The target is the tail terminator protein of Terapinvirus, possibly a single domain of it.

Target sequence: MTEAVVDIEFPMELSNELLDSILVTAFDGDVGGSNYWLAGAEVSIDRKDTGGPYSYTRWVAVDIKYTDSGSEEPEDEDDELHEFRLDAEAIARGLRTVIKRKREDGKPSDRAKHVLEALVTNDGGMIDADDADLIVQYAVFGKAVFG

Starting binder, a 126-residue nanobody: QVQLVESGGGLVQPGGSLRLSCAASGSISRSNYMGWYRQAPGKQRELVAHIRGFILTVYADSVKGRFTISRDNAKNTVYLQMNSLKPEDTAVYYCNELRSRSLLALGDPNAGDSSWGQGTQVTVSS

Predicted structure:
């Protein structure tokens, strides 16, 4: 018996609103989110000169730091500190990777279906802290490493 | 609206260090931005550093590598560790709370509702 397969390439622009919502949710919580495995996160901004007393800023990435152990500082000589630039393309990669996740039976995971719905409806409110963390980990590692 | 009280300012020689504290009265959400701005005589108030949550930061280019912002929610307090101080760092330093959900709000106190402290003087002089 031959199974029918539909291969779909589905390009979508990642809205600034959805991107902002994913990153805020990933970095916002003290339980859940990505903060539990990060050693640092610094917003990289593109300063737009406005002539005013406060610079206009447009973020372009979040530059994260993490150790192999997920600690705030290296625990020993084998626990290296790494840096990664989380830009819009990295988050798009994380989204694609999460959405392609499958169960052992080959069907999409519940999380994959949930994240895909958030993407196609442009509804960042659907993304919770655990979703955002996995999107970030998949952007950085291609898989869930921490948690 | 919370009230913000800065402390830790003072006179220090170039190359020295200071640690500023900002204690908040009232309830502060971990999701709000907390930060430091400074104003030197004859200049406009400018960003020094902001933090959202515990870890997400932005710094002015002039202080990167020398200043570190941190937050202690148990004490309802934000800190600014200032190392390798220069005469150009002389200013009144103001604590700021910015109530906004957007990442674009980092470094822009007008992106949402702000609360300000009264300021603490930092003087770097020989």
């Amino acid at each position: 018996m031959t199974e029918a397969v539909v291969d779909i390439e589905f390009p979508m622009e990642l809205s600034n609103e959805l991107l902002d919502s994913i990153l805020v949710t990933a970095f916002d919580g003290d339980v859940g989110g990505s903060n539990y495995w990060l050693a640092g996160a610094e917003v990289s901004i593109d300063r737009k000169d406005t002539g005013g007393p406060y610079s206009y800023t447009r973020w372009v990435a979040v530059d994260i730091k993490y150790t192999d152990s997920g600690s705030e500082e290296p625990e020993d000589e084998d626990d290296e500190l790494h840096e990664f630039r989380l830009d819009a393309e990295a988050i798009a990669r994380g989204l694609r990777t999460v959405i392609k996740r499958k169960r052992e039976d080959g069907k999409p995971s519940d999380r994959a279906k949930h994240v895909l719905e958030a993407l196609v409806t442009n509804d960042g409110g659907m993304i919770d802290a655990d979703d955002a963390d996995l999107i970030v980990q998949y952007a950085v590692f291609g898989k869930a490493v921490f948690g | 609206q919370v009230q913000l009280v800065e402390s830790g300012g003072g006179l220090v020689q170039p190359g020295g260090s200071l640690r500023l504290s900002c204690a908040a009265s009232g309830s502060i959400s971990r999701s709000n931005y907390m930060g430091w701005y400074r104003q030197a005589p004859g200049k406009q108030r400018e960003l020094v550093a902001h933090i959202r949550g515990f870890i997400l930061t932005v710094y002015a280019d002039s202080v990167k590598g020398r200043f570190t912002i941190s937050r202690d929610n148990a004490k309802n307090t934000v800190y600014l560790q200032m190392n390798s101080l220069k005469p150009e760092d002389t200013a009144v330093y103001y604590c700021n709370e910015l109530r906004s959900r957007s990442l674009l709000a980092l470094g822009d106190p007008n992106a949402g509702d702000s609360s300000w402290g009264q300021g603490t003087q930092v003087t770097v002089s020989s």

The site spans a helical face (target N16, D20, L23, V24 and F27), neighboring strands (including G40 to V43, R47, V60 and V62) and loops bearing D28, D30, N35 and L38. The nanobody engages it mainly through CDR2 and CDR3. Numbering is sequential along each chain rather than by an antibody scheme.

All structures and binding effects are computed, not measured. Each mutant is made from and compared with the baseline, the best design up to that point.

## Mutant 1: L56S + L104F

Binder L56, in CDR2, rests against target F27, V43 and V62, while L104, in CDR3, only grazes the target. Predicted binding is greatly reduced, and the mutant cannot be placed reliably. Serine probably leaves a hydrophobic patch uncovered, although the effects of the replacements are not separated.

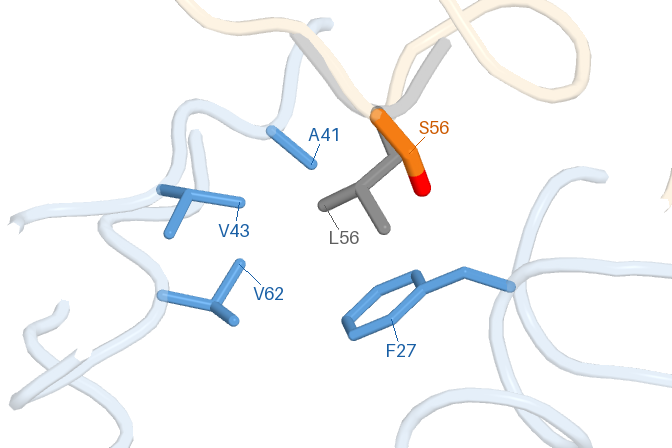
L56S, overlaid on the baseline pose, with the old side chain in gray, the new one in orange and target F27, A41, V43 and V62 in blue. Dashes in these pictures mark polar contacts in a single prediction; the description keeps to bonds found in a majority of the models.

## Mutant 2: L56W + L106N

Tryptophan replaces the same leucine, and asparagine replaces CDR3 L106, which touches target V43 and makes a backbone hydrogen bond to target T57. The pair is computed to be highly unfavorable, with no dependable binding mode. The indole may be too bulky, and asparagine may be too polar to lie against valine.

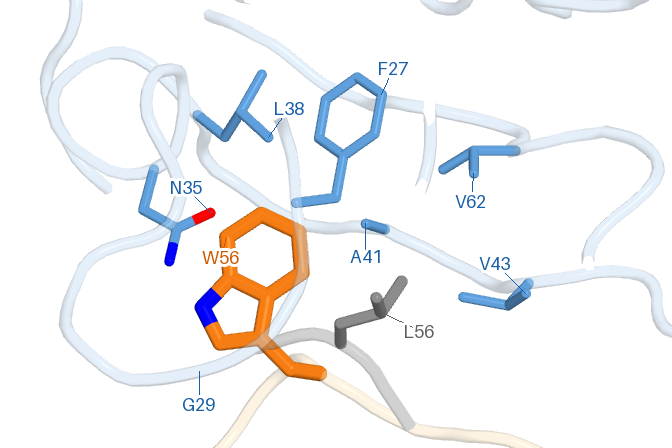
L56W among target F27, N35, L38, A41, V43 and V62.

## Mutant 3: I55L + P109D

CDR2 I55 contacts target N35, L38, G40 and A41, and CDR3 P109 lies against target Y54. Predicted binding is essentially unchanged, so the starting design remains the baseline. L55 keeps only the N35 and L38 contacts, D109 still meets Y54, and binder L104 settles against target D20. Small losses and gains may cancel.

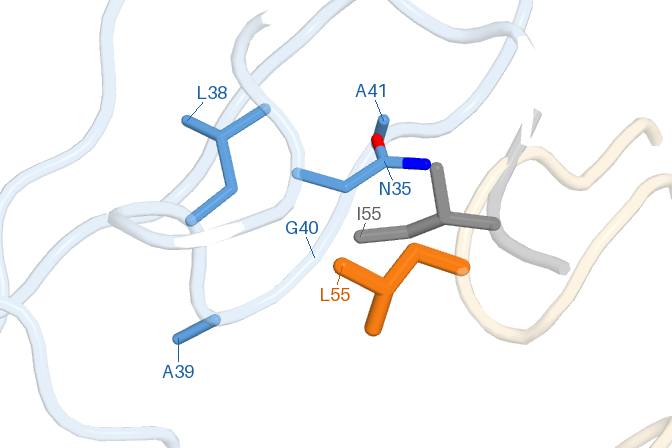
I55L beside target N35, L38, G40 and A41.

## Mutant 4: L56K + Y59F

Lysine replaces the leucine facing target F27, V43 and V62, while CDR2 Y59, which leans on target E42, loses its hydroxyl. This mutant is predicted to bind far worse, and its position on the target is uncertain. Burying a charge among nonpolar residues is a plausible cause, though Y59F may contribute.

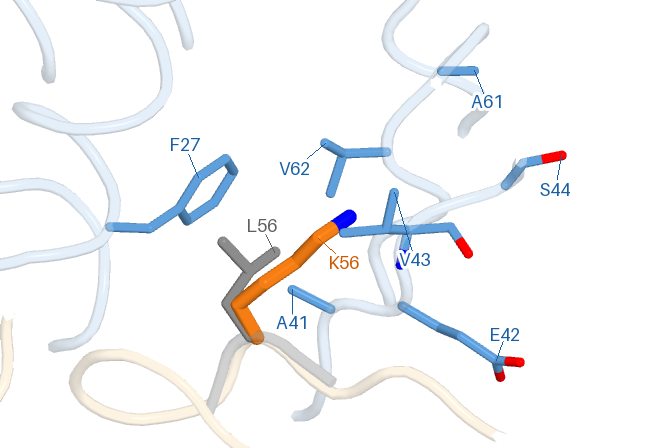
L56K, overlaid on the baseline pose, near target F27, A41, V43 and V62.

## Mutant 5: S102N

CDR3 S102 forms a hydrogen bond with D20 on the target helix. Asparagine alone is expected to hurt binding severely, and no reliable complex emerges. Since asparagine can also donate hydrogen bonds, the position seems to depend on serine's size or geometry as well as its polarity.

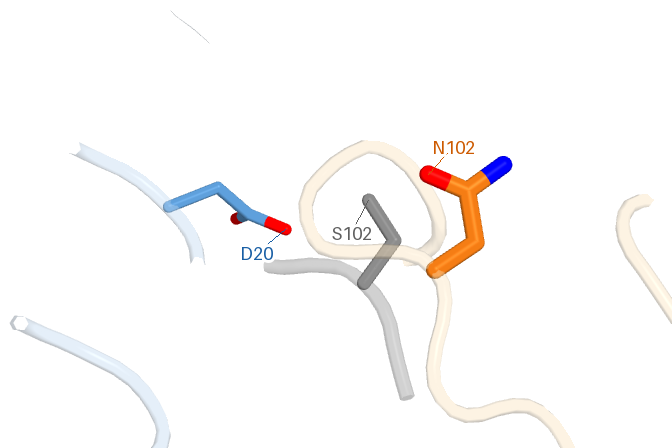
S102N, overlaid on the baseline pose, next to target D20.

## Mutant 6: S102G + L103K

Both binder residues hydrogen-bond to target D20, L103 through its backbone, and L103 also nestles against target L23, V24 and W59. Predicted binding falls sharply, leaving no well-defined arrangement. Glycine removes the hydroxyl and lysine brings charge to a hydrophobic surface, and either could be responsible.

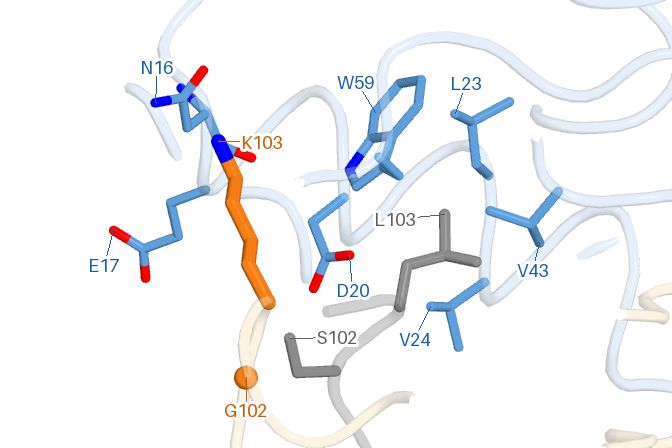
S102G + L103K, overlaid on the baseline pose, with target D20, L23, V24 and W59.

## Mutant 7: L56V + L106S

These binder leucines both touch target V43, and each gives way to a smaller residue. The combination is computed to be strongly unfavorable and cannot be positioned with confidence. Valine may be too short to fill the space, while serine offers little nonpolar surface.

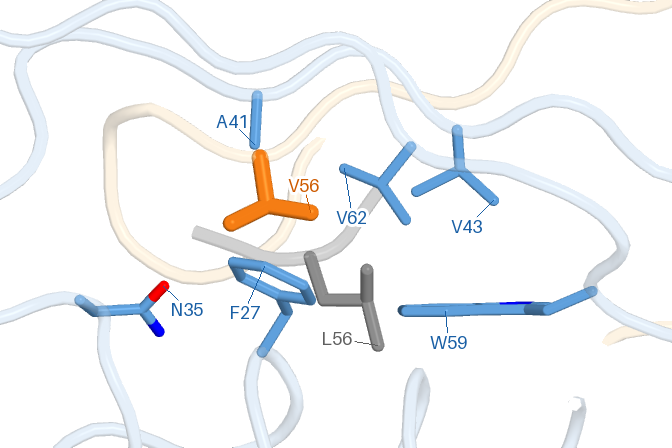
L56V facing target F27, A41, V43 and V62.

## Mutant 8: F54P + P109L

CDR2 F54 lies against target D30, and binder P109 against target Y54. Predicted binding is improved, and both replacements enter the baseline.

P54 only brushes target G29 and N35, and L109 has no persistent partner. Binder L104 gains contact with target N16 and D20, while binder L56 loses target V62. The contacts do not clearly explain the gain. Proline may steady the CDR2 turn, or removing one may let CDR3 settle differently.

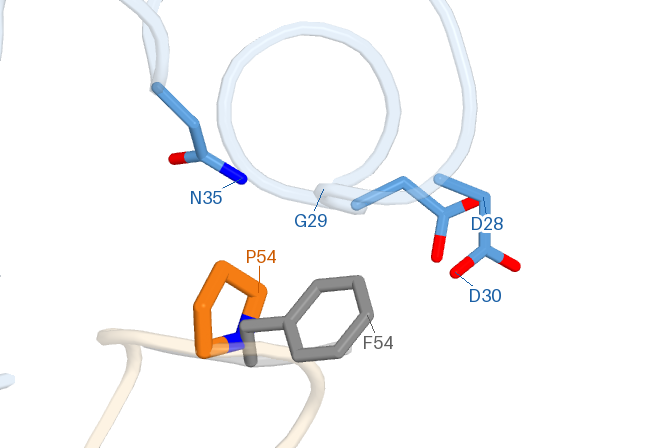
F54P beside target D28, G29, D30 and N35.

## Mutant 9: I55F

Binder I55 fits against target N35, L38, G40 and A41 and pairs its backbone with A41. With phenylalanine, the nanobody is predicted to bind much worse. F55 keeps the backbone bond and most neighbors, trading side-chain contact with A41 for target A39. That modest change does not account for the loss, although a rigid ring may fit poorly here.

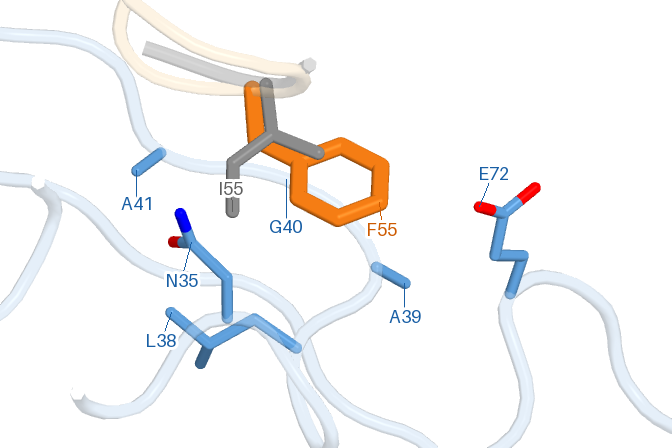
I55F near target N35, L38, A39, G40 and A41.

## Mutant 10: Y59H

Binder Y59 rests on target E42 without hydrogen-bonding to it. Histidine is computed to be favorable and is carried forward. H59 bonds to E42 through both backbone and side chain, and binder T57 adds a hydrogen bond to the same glutamate, while framework K64 loses its salt bridge to it. The smaller polar ring probably allows a better-fitting network around the carboxylate.

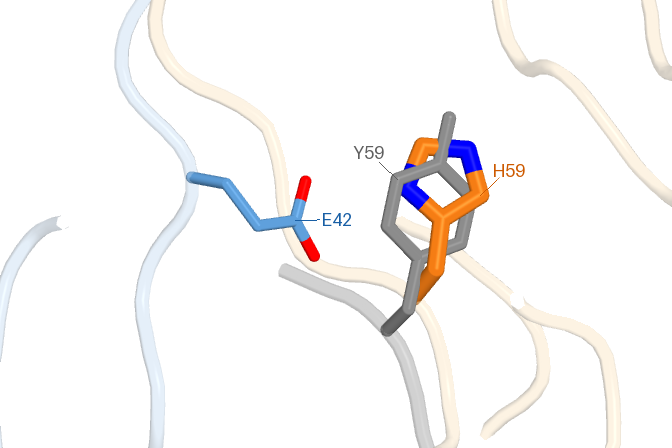
Y59H next to target E42.

## Mutant 11: S102L

Leucine replaces the binder serine that hydrogen-bonds to target D20. Predicted binding is greatly reduced, and no trustworthy placement results. Leucine's side chain cannot make that bond and, like asparagine, may crowd the helix.

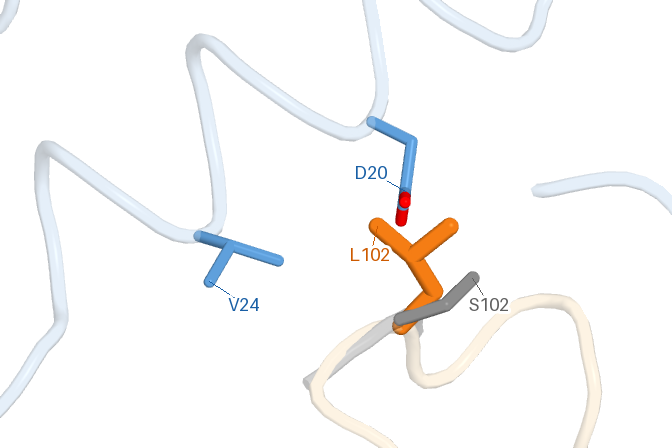
S102L, overlaid on the baseline pose, with target D20 and V24.

## Mutant 12: R30S + L104F

CDR1 R30 forms a salt bridge with target D30, and binder L104 touches target N16, D20 and R58. Together the replacements are expected to help, and both join the baseline.

S30 makes no lasting contact. F104 spreads across target N16, D20, T57 and V60, the backbones of binder F104 and L106 bond to target R47, and binder L103 reaches V60. Better seating of CDR3 plausibly outweighs the lost salt bridge, though neither replacement is tested alone. The result also points toward L56S as the liability in mutant 1.

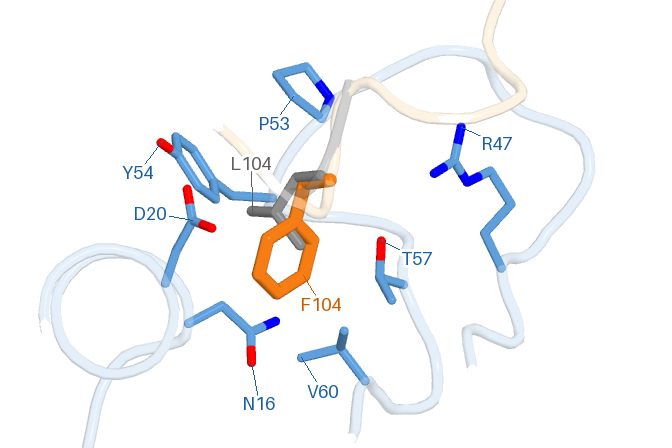
L104F among target N16, D20, R47, T57 and V60.

## Mutant 13: H59Y + L103F

Binder H59, hydrogen-bonded to target E42, reverts to tyrosine, and phenylalanine replaces L103 against target L23, V24, V43 and V60. This mutant is predicted to bind worse.

The hydrogen bonds to E42 disappear. F103 exchanges V60 for target F27 and V62, and binder R52 loses its salt bridge to target D28, although CDR1 gains contacts. Given mutant 10, the reversion probably explains some of the decline, while the effect of L103F is unresolved.

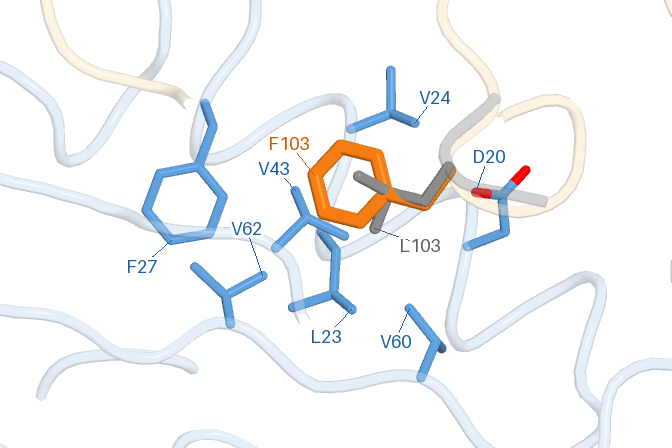
L103F surrounded by target L23, V24, F27, V43, V60 and V62.

## Mutant 14: L56F + L106R

Binder L56 now contacts target F27, A41 and V43, while binder L106 touches V43 and bonds through its backbone to target R47. The computed effect is strongly unfavorable.

F56 keeps those neighbors and adds target D28, but R106 merely skims target Y56. The nanobody shifts, separating binder S102 from target D20 and binder R101 from target V24 and D28. Extra bulk at position 56, or repulsion between R106 and target R47, could drive the movement.

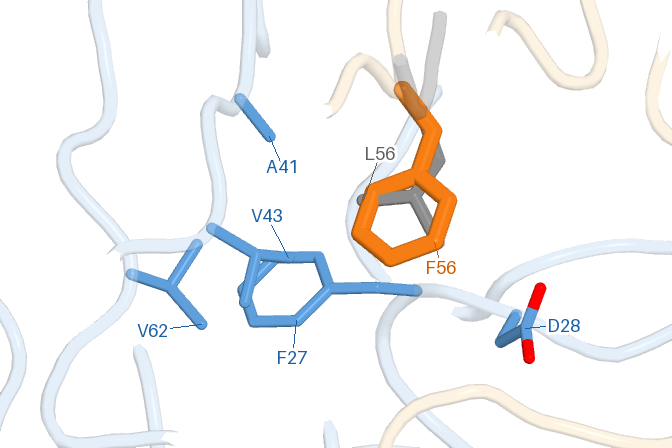
L56F with target F27, D28, A41 and V43.

## Mutant 15: R52L + G53I

CDR2 R52 forms a salt bridge with target D28 and bonds to the backbone of target V24, whereas binder G53 has no regular partner. The pair is expected to hurt greatly. L52 touches D28 without either polar interaction, I53 makes only glancing contact, and binder I55 and T57 each lose an interaction with target A41. Lost charge pairing is a likely cause, and the turn may also need glycine's flexibility.

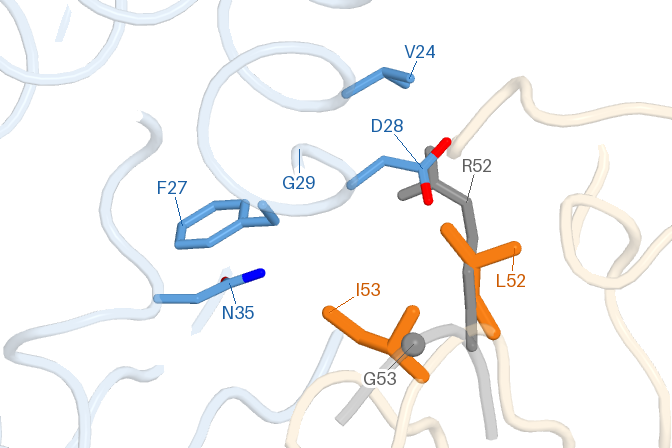
R52L + G53I near target V24, F27, D28 and N35.

## Mutant 16: L56Y

Here binder L56, seated on target F27, A41 and V43, is replaced alone. Predicted binding drops steeply. Tyrosine retains F27 and A41 but not V43, and neighboring I55 loses target N35 and A41. The larger, more polar side chain apparently fits badly and disturbs the adjacent part of CDR2.

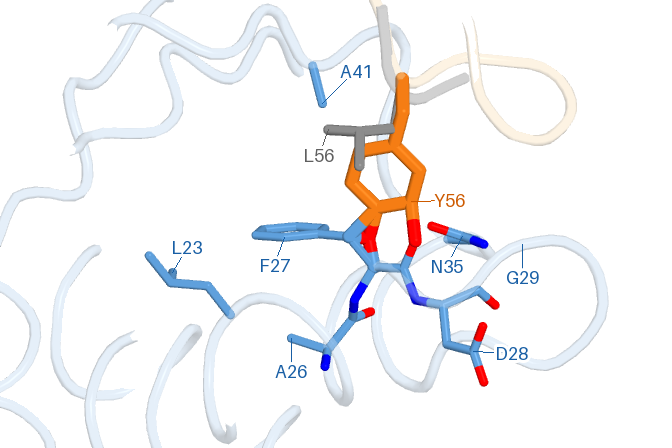
L56Y beside target L23, F27, N35 and A41.

## Mutant 17: Y33E + L56I

CDR1 Y33, which has no consistent target contact, becomes glutamate, and the leucine on target F27, A41 and V43 becomes its isomer. The nanobody is predicted to bind far worse. I56 contacts only target F27 and D28, and the binder shifts, again breaking the R101 and S102 interactions lost in mutant 14. Isoleucine's β-branching may not suit the patch, but E33 could also disturb the binder's loops or repel this acidic site.

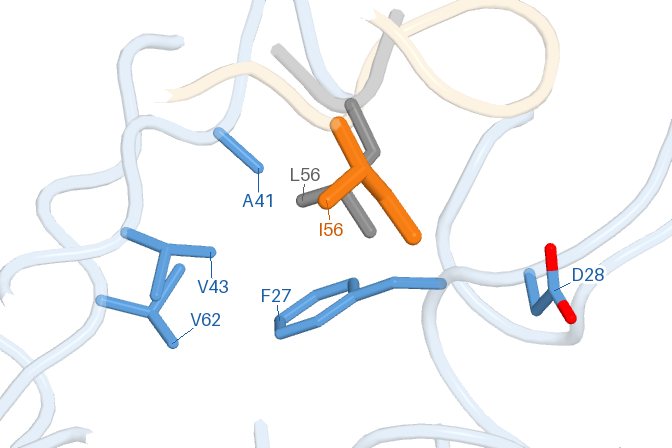
L56I near target F27, D28, A41 and V43.

## Final design

The best design is mutant 12, which carries R30S + F54P + Y59H + L104F + P109L. It is predicted to bind far better than the starting nanobody, and its interface is modelled with confidence.

Final sequence: QVQLVESGGGLVQPGGSLRLSCAASGSISSSNYMGWYRQAPGKQRELVAHIRGPILTVHADSVKGRFTISRDNAKNTVYLQMNSLKPEDTAVYYCNELRSRSLFALGDLNAGDSSWGQGTQVTVSS

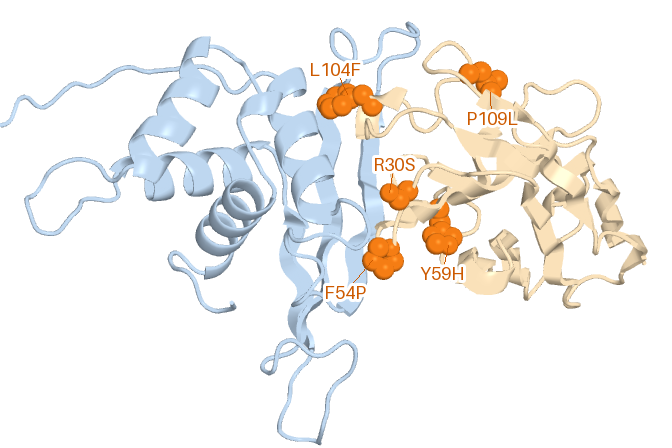
The final complex, with the target in pale blue, the binder in pale orange and side chains that differ from the start as orange spheres.

## What the predictions favor

In CDR2, the predictions favor backbone pairing of binder T57 with target A41 and V43, supported by aliphatic side chains at I55 and L56. Polar residues on either side meet the target's acids: binder R52 pairs with D28, and histidine is preferred to tyrosine at position 59 for bonding to E42. Proline suits position 54, at least alongside P109L.

In CDR3, they favor serine at 102 for target D20 and hydrophobic residues at 103, 104 and 106, covering the helix and target V43 and V60. Phenylalanine fits at 104, at least alongside R30S. Binder R101 and D108 add salt bridges to target D28 and R47, respectively, whereas the original salt bridges from binder R30 and K64 appear dispensable.

The clearest replacements to avoid are I55F, L56Y, S102N and S102L, each strongly unfavorable alone in the predictions. Every mutant lacking L56 is predicted to bind far worse, though most carry a second replacement. Removing R52, enlarging G53, or putting polar or charged residues at 103 or 106 also looks risky, on the evidence of paired replacements only.